Mutating a minibinder against flagellar FliJ

The target was the flagellar FliJ protein from Bacillaceae.

Target sequence: MAFHYSLQKVMEHKDREKSEAEKQYSDAIDQFETVATKLYETLKQKEDLQQRQVDQIGKGLPIAEIQHHEKLLTYLQKEIDSLQWQTQRARKMMTDKERLLVSKSIDVKKYERMKDIKYEEYKEQEKQEETKFLDEISVQQFVRR

Starting binder: MSDDPDREARRRLRELAEELEEKIGKVKDPKEQEALQIFLDLAEPILKNGRRPARRYAGFIEWARERVERIAR

The two are predicted to dock like this:
Amino acid sequence: MAFHYSLQKVMEHKDREKSEAEKQYSDAIDQFETVATKLYETLKQKEDLQQRQVDQIGKGLPIAEIQHHEKLLTYLQKEIDSLQWQTQRARKMMTDKERLLVSKSIDVKKYERMKDIKYEEYKEQEKQEETKFLDEISVQQFVRR
Amino acid sequence: MSDDPDREARRRLRELAEELEEKIGKVKDPKEQEALQIFLDLAEPILKNGRRPARRYAGFIEWARERVERIAR
């Protein structure tokens, strides 16, 4: 009698759930990458502007130019604050999707282990049925003879 | 020896992430420390997944390298 795993369809369903979790985690990494890259670029813009202001102070800037630089720095800081918030949200999403993937991976391994256990039980049952059959044949032969 | 450009970028990313993990506690500015932590958080999935090209992040790697060198000094 061939081995049949009654939970095979459940295990296949769990494998599909794991594959979907893998995709969601990959998408979350991409989103985190996008916002982190924008944050990096904006931080660099702020640093470059600050360095230009330092260089120009040595040359005696008009007050209107100083006010212009301060407005630009204020704008960039508001963008950085927004991007830091977006990056924190994207990081949390990435972490949540990683935990989901780990959970789905454990589910798949659990059903795979259950299948292994059931297969060993099937093999043991096959041995016991064969032994019982051989014992019955021996008893029948003794009675006839 | 001719190296794959992505392998070289991946090696640099790994080395930089390891150095930053050792040094990030020395960063005094909390905002700079957070920005460097964002770099570490992004580096981990890139390094774990060989299909994500590290070469694409060369600008981000260079930005972080400049910061880590300041910590070391």

Every structure here, and every gain, loss or tie in binding, was estimated by computation rather than measured.

Round 1. We began with L42E in the binder's second helix, where Leu42 lay against the target's Phe32 and Glu33. For this variant, the interface was predicted to bind far worse than in the starting design, our first reference. No reliable pose emerged. Presumably a carboxylate was a poor neighbor for both an aromatic ring and another acid.

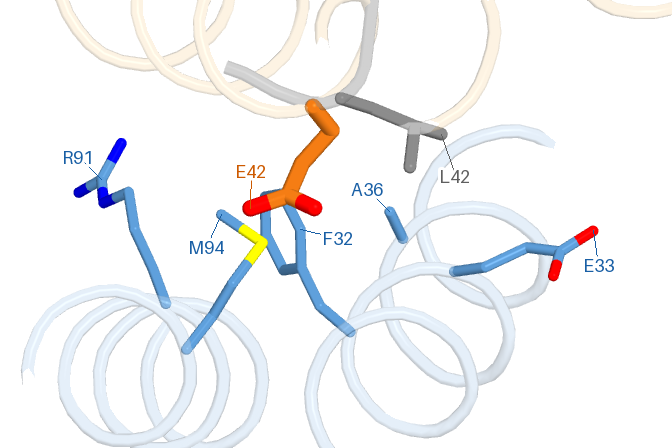
L42E laid onto the earlier pose near target Phe32, Glu33 and Arg91, with the old side chain gray, the new one orange and target residues blue. Only one of the repeated predictions is pictured each time, with dashes for its possible hydrogen bonds; the text goes by what most predictions agree on, which may be fewer bonds.

Round 2. L42Y changed the same leucine, while R56I replaced a third-helix arginine that formed a salt bridge with the target's Glu33. The predicted effect was unfavorable for binding, and the binder could not be placed with confidence. Tyrosine may have been too bulky, and isoleucine cannot pair with an acid, but we could not separate those costs.

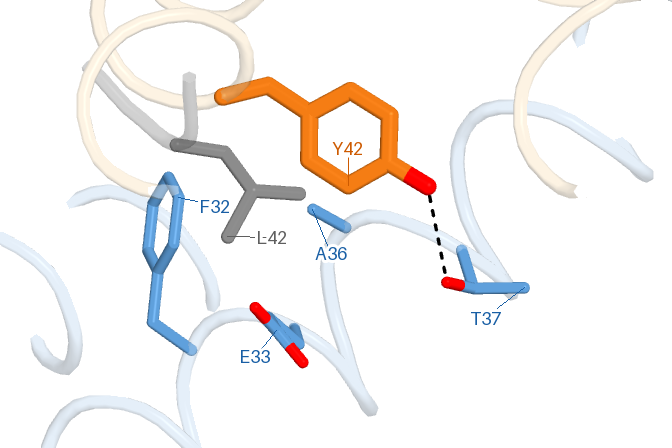
L42Y with target Phe32, Glu33, Ala36 and Thr37.

Round 3. K31H altered a second-helix lysine that only grazed the target's Gln77 and Gln84. In this mutant, modelled target binding was essentially preserved. The histidine made a hydrogen bond to Gln84, but a polar contact at the rim probably gained little over contact with water. We kept the reference.

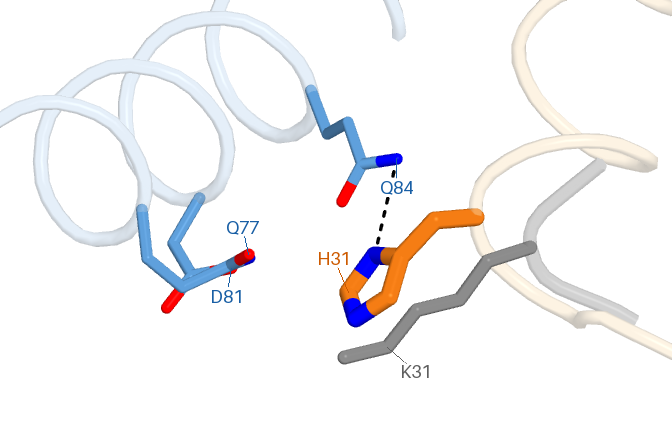
K31H with target Gln77, Asp81 and Gln84.

Round 4. W63F took us to the third helix, where Trp63 rested on the target's Tyr40 and Leu43. Honestly, this mutant looked like an improvement in the prediction, and it became the reference. Phe63 packed against Leu43 and Lys44. Elsewhere, the binder's Asp41 gained a hydrogen bond to target Gln88, and its Leu42 traded target Phe32 for Ala36 and Leu39. The smaller ring may have let the helices settle together more comfortably.

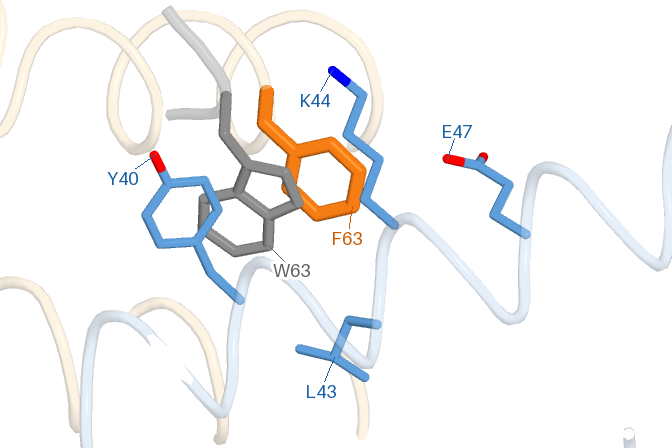
W63F with target Tyr40, Leu43, Lys44 and Glu47.

Round 5. N49R changed a residue in the loop between those binder helices, where Asn49 touched the target's Ile29. The predicted affinity, set against the reference, came out far behind, with no dependable pose. A long, charged side chain may have fitted badly beside that isoleucine, or the loop may have needed asparagine to turn properly.

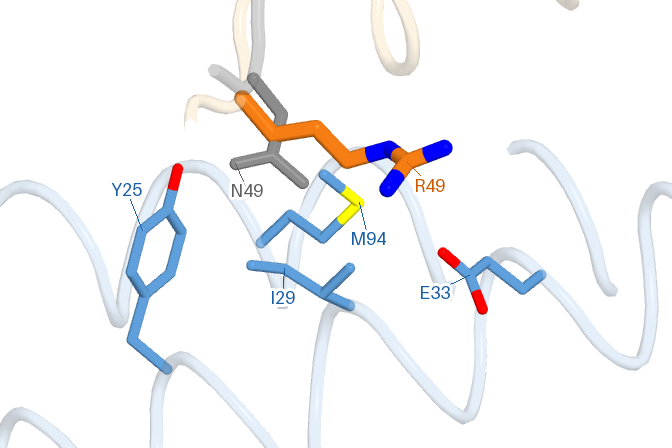
N49R laid onto the earlier pose near target Tyr25, Ile29, Glu33 and Met94.

Round 6. R51G, in the same loop, removed a side chain that leaned on the target's Tyr25. The model reported impaired binding. Glycine made no lasting contact and the pose moved, costing the hydrogen bond from binder Asp41 to target Gln88 and the salt bridge from binder Glu44 to target Arg91. Lost packing and a floppier loop could both have contributed.

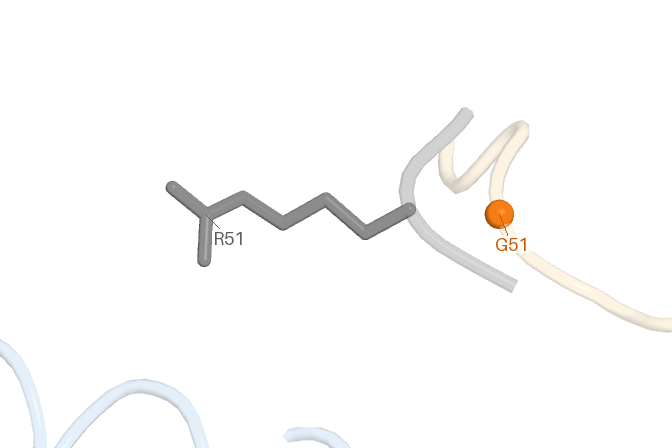
R51G with the old binder laid onto the new pose, and no target residue near enough to draw.

Round 7. F60Y added a hydroxyl to a third-helix ring that packed on the target's Tyr40. For this variant, the interface was predicted to bind worse. Tyr60 kept that packing and hydrogen-bonded to both the side chain and backbone of target Thr37, while contacts along the second helix were reshuffled. The new bonds may not have repaid the cost of taking a hydroxyl out of water, though the contacts alone did not explain the loss.

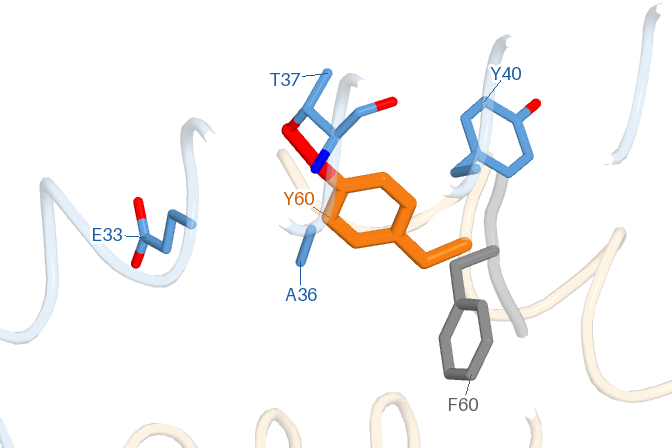
F60Y with target Glu33, Ala36, Thr37 and Tyr40.

Round 8. D41Y and R52Y came together. In the second helix, Asp41 paired with the target's Arg91 and hydrogen-bonded to Gln88. In the loop, Arg52 bridged to the target's Asp30 and Glu33, hydrogen-bonded to Ser26 and lay on Ile29. The computed effect was strongly unfavorable for binding, and no trustworthy pose remained. Replacing complementary charges with bulky neutral rings was a plausible cause, but neither mutation could be singled out.

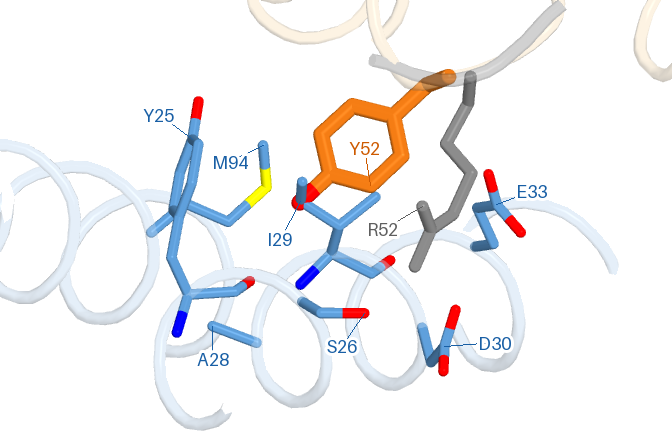
R52Y laid onto the earlier pose near target Ser26, Ile29, Asp30 and Glu33.

Round 9. Y57N shortened a third-helix residue that both packed on the target's Glu33 and hydrogen-bonded to it. In this mutant, predicted target binding was sharply diminished, and the complex had no convincing arrangement. Asparagine probably could not reach as far as tyrosine, and this particular reference seems to have depended on that reach.

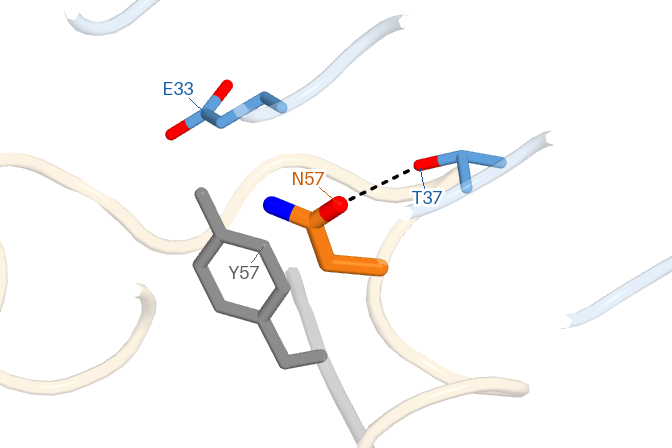
Y57N with target Glu33 and Thr37.

Round 10. Next came I46F with F63E. The second helix's Ile46 just brushed the target's Phe32, while Phe63 sat against the target's Leu43 and Lys44. Frankly, the modelled mutant looked like a long step backward, and its placement was uncertain. Glutamate likely suited neither the target's leucine nor its nearby Glu47, although crowding from the new ring at binder position 46 could also have been responsible.

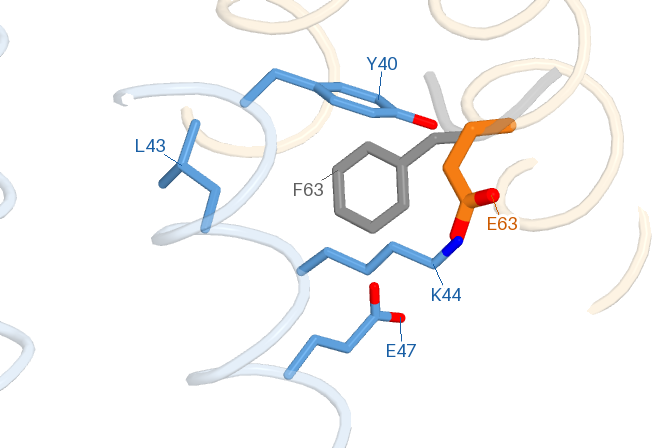
F63E with target Tyr40, Leu43, Lys44 and Glu47.

Round 11. P45I replaced a proline within the second helix that touched the target's Phe32, Arg91 and Met94. The computed affinity came out far ahead of the reference, and the mutation was carried forward alongside W63F. Ile45 packed on the target's Ile29, Phe32 and Met94 in a shifted pose. Binder Glu34 now met target Gln88, while binder Asp41 lost its hydrogen bond there. Isoleucine probably filled this hydrophobic patch better, and it also restored the backbone NH that proline cannot offer a helix.

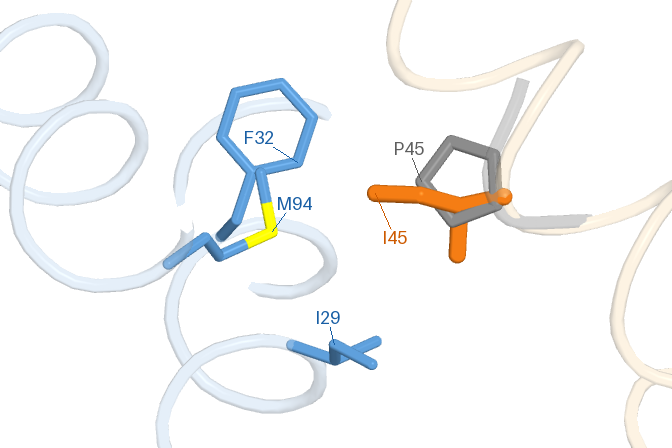
P45I with target Ile29, Phe32 and Met94, the old binder laid onto the new pose.

Round 12. F39I and L42V trimmed neighboring residues of the second helix. Phe39 had rested on the target's Tyr40 and Leu43, and Leu42 on its Glu33 and Ala36. The model indicated severely impaired binding. Ile39 had no persistent partner, and Val42 touched target Phe32 instead. These smaller, beta-branched side chains may have left the middle of the interface underfilled, though their shares of the loss were unknown.

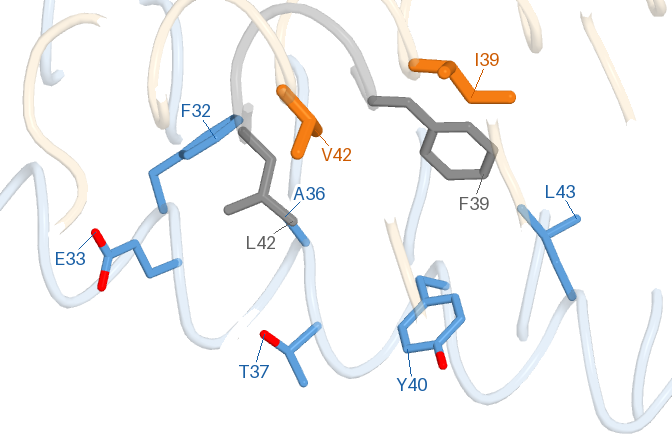
F39I and L42V with target Phe32, Glu33, Ala36, Tyr40 and Leu43.

Round 13. A35L and Q37E changed two second-helix residues that made only glancing contact, Ala35 with the target's Leu43 and Gln84, and Gln37 with its Arg91. For this variant, the interface was predicted to bind better, so both mutations joined the reference. Leu35 packed against target Leu39 and Leu43, and Glu37 formed a salt bridge with Arg91. Each suited its partner chemically, one adding hydrophobic surface and the other an opposite charge, but the credit belonged to the pair.

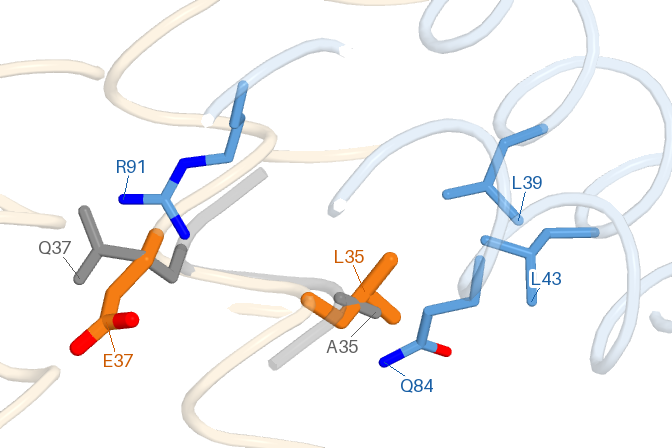
A35L and Q37E with target Leu39, Leu43, Gln84 and Arg91.

Round 14. L35I was combined with a return to Y57N. Leu35 lay on the target's Leu39 and Leu43, and Tyr57 still engaged its Glu33. The predicted effect was neutral for binding, so the reference stood. Ile35 packed on target Leu43 and Gln84, while Asn57 made no steady contact. Compare this with round 9: perhaps the remodelled second helix had made the tyrosine dispensable, although compensation by L35I could not be excluded.

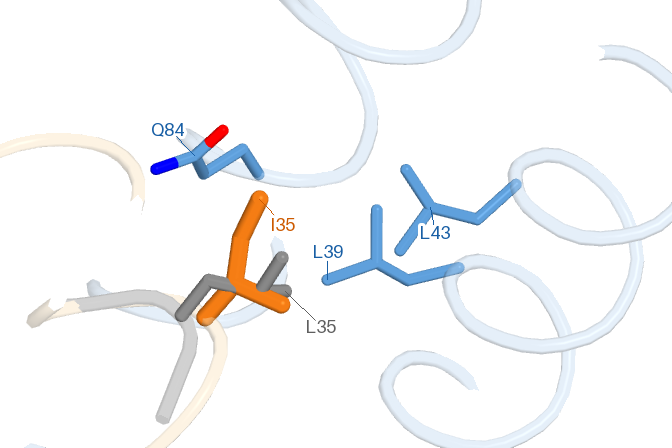
L35I with target Leu39, Leu43 and Gln84.

Round 15. I38D and R52L came next. In the second helix, Ile38 packed on the target's Phe32, Leu39 and Thr87, while the loop's Arg52 paired with the target's Asp30. In this mutant, computed target binding was diminished. Asp38 kept Thr87, hydrogen-bonded to Gln88 and bridged to Arg91, but gave up Phe32 and Leu39. Leu52 found no stable partner. The new polar contacts may have been poor compensation for hydrophobic packing, though neither mutation was tested alone.

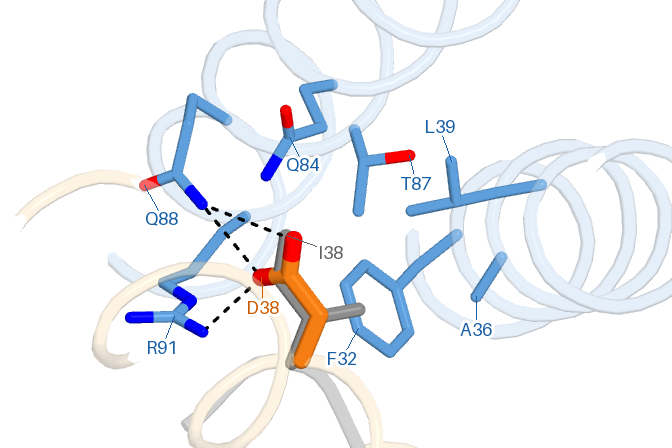
I38D with target Phe32, Leu39, Thr87, Gln88 and Arg91.

Round 16. F60A removed the third-helix ring that lay against the target's Tyr40, at a residue that also made a backbone hydrogen bond to it. Honestly, the prediction looked like a step backward. Ala60 still touched Tyr40, but the backbone hydrogen bonds from binder positions 59 and 60 were gone. Taken with F60Y, this suggested that the site preferred a full ring without a polar tip.

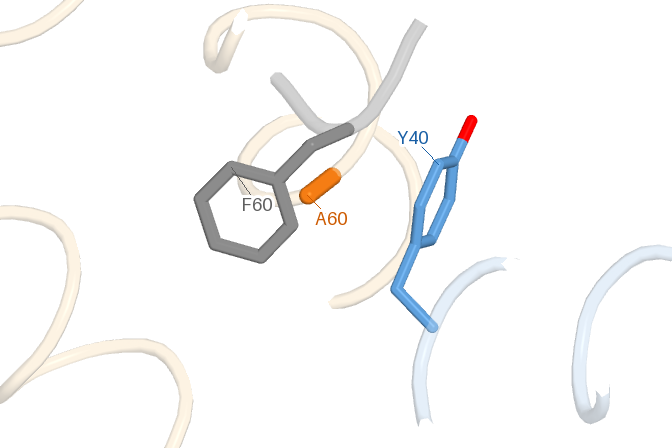
F60A with target Tyr40.

Round 17. R52E reversed the charge of the loop residue that paired with the target's Asp30. The predicted affinity came out about even with the reference, which we retained. Glu52 only skimmed target Glu33, while binder Arg51 picked up packing and a backbone hydrogen bond with that residue. The original salt bridge was apparently expendable by this stage, perhaps because the loop could rearrange.

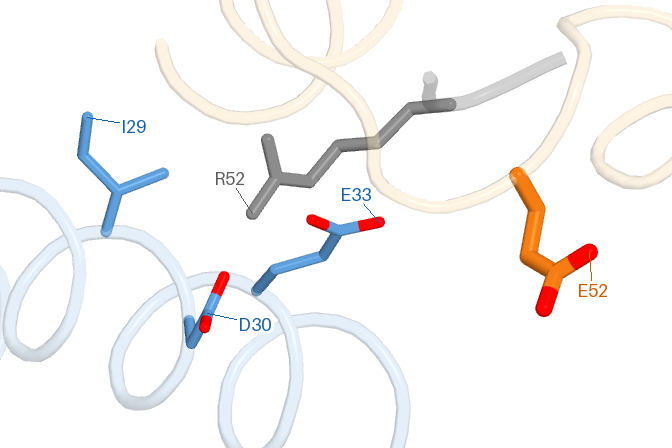
R52E with target Ile29, Asp30 and Glu33.

Round 18. Y57H put a different ring in place of the tyrosine that packed on and hydrogen-bonded to the target's Glu33. The model showed essentially unaltered binding, and the reference stayed. His57 reproduced both interactions, as one might expect of a flat ring that can donate a hydrogen bond, although round 14 had already hinted that this position had become tolerant.

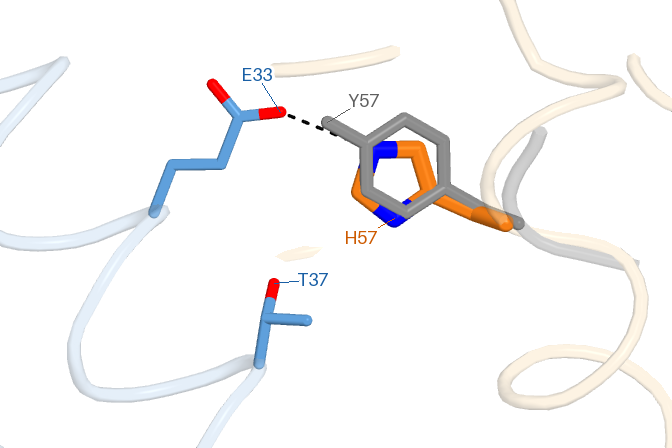
Y57H with target Glu33 and Thr37.

The best design overall was the one from round 13, carrying A35L, Q37E, P45I and W63F. It had a confidently modelled interface and was predicted to bind far better than the starting binder.

Final binder: MSDDPDREARRRLRELAEELEEKIGKVKDPKEQELLEIFLDLAEIILKNGRRPARRYAGFIEFARERVERIAR

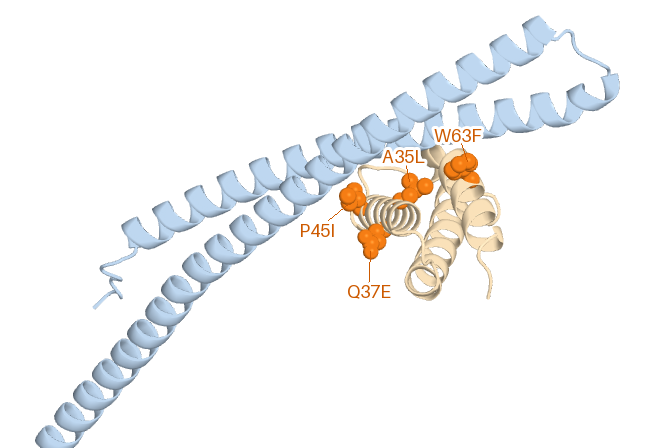
The final complex, with the target pale blue, the binder pale orange and the side chains that differ from the start as orange spheres.

So what did this target want? The predictions favored a hydrophobic stripe along the binder's second helix, above all isoleucine in place of proline at 45, facing target Ile29, Phe32 and Met94. Binder Leu42 and Ile38 continued the stripe over target Phe32, and binder Leu35 and Phe39 extended it to target Leu43, although most evidence for these residues came from paired mutations. On the third helix, the predictions favored phenylalanine at both 60 and 63, against the target's Tyr40 and Leu43.

Around that core, the favored design placed acids at binder positions 37 and 41, facing target Arg91, and arginines at 67 and 70, facing target Glu47, though those arginines were never varied. Binder position 31 accepted histidine, and positions 52 and 57 proved tolerant once the second helix had been remodelled.

The predictions argued against putting acids into the hydrophobic stripe, shrinking its central side chains together, exchanging Phe60 for tyrosine or alanine, and introducing arginine at 49 or glycine at 51 in the binder's loop. They favored well-fitted nonpolar packing first, since new hydrogen bonds and salt bridges did not by themselves guarantee a better design.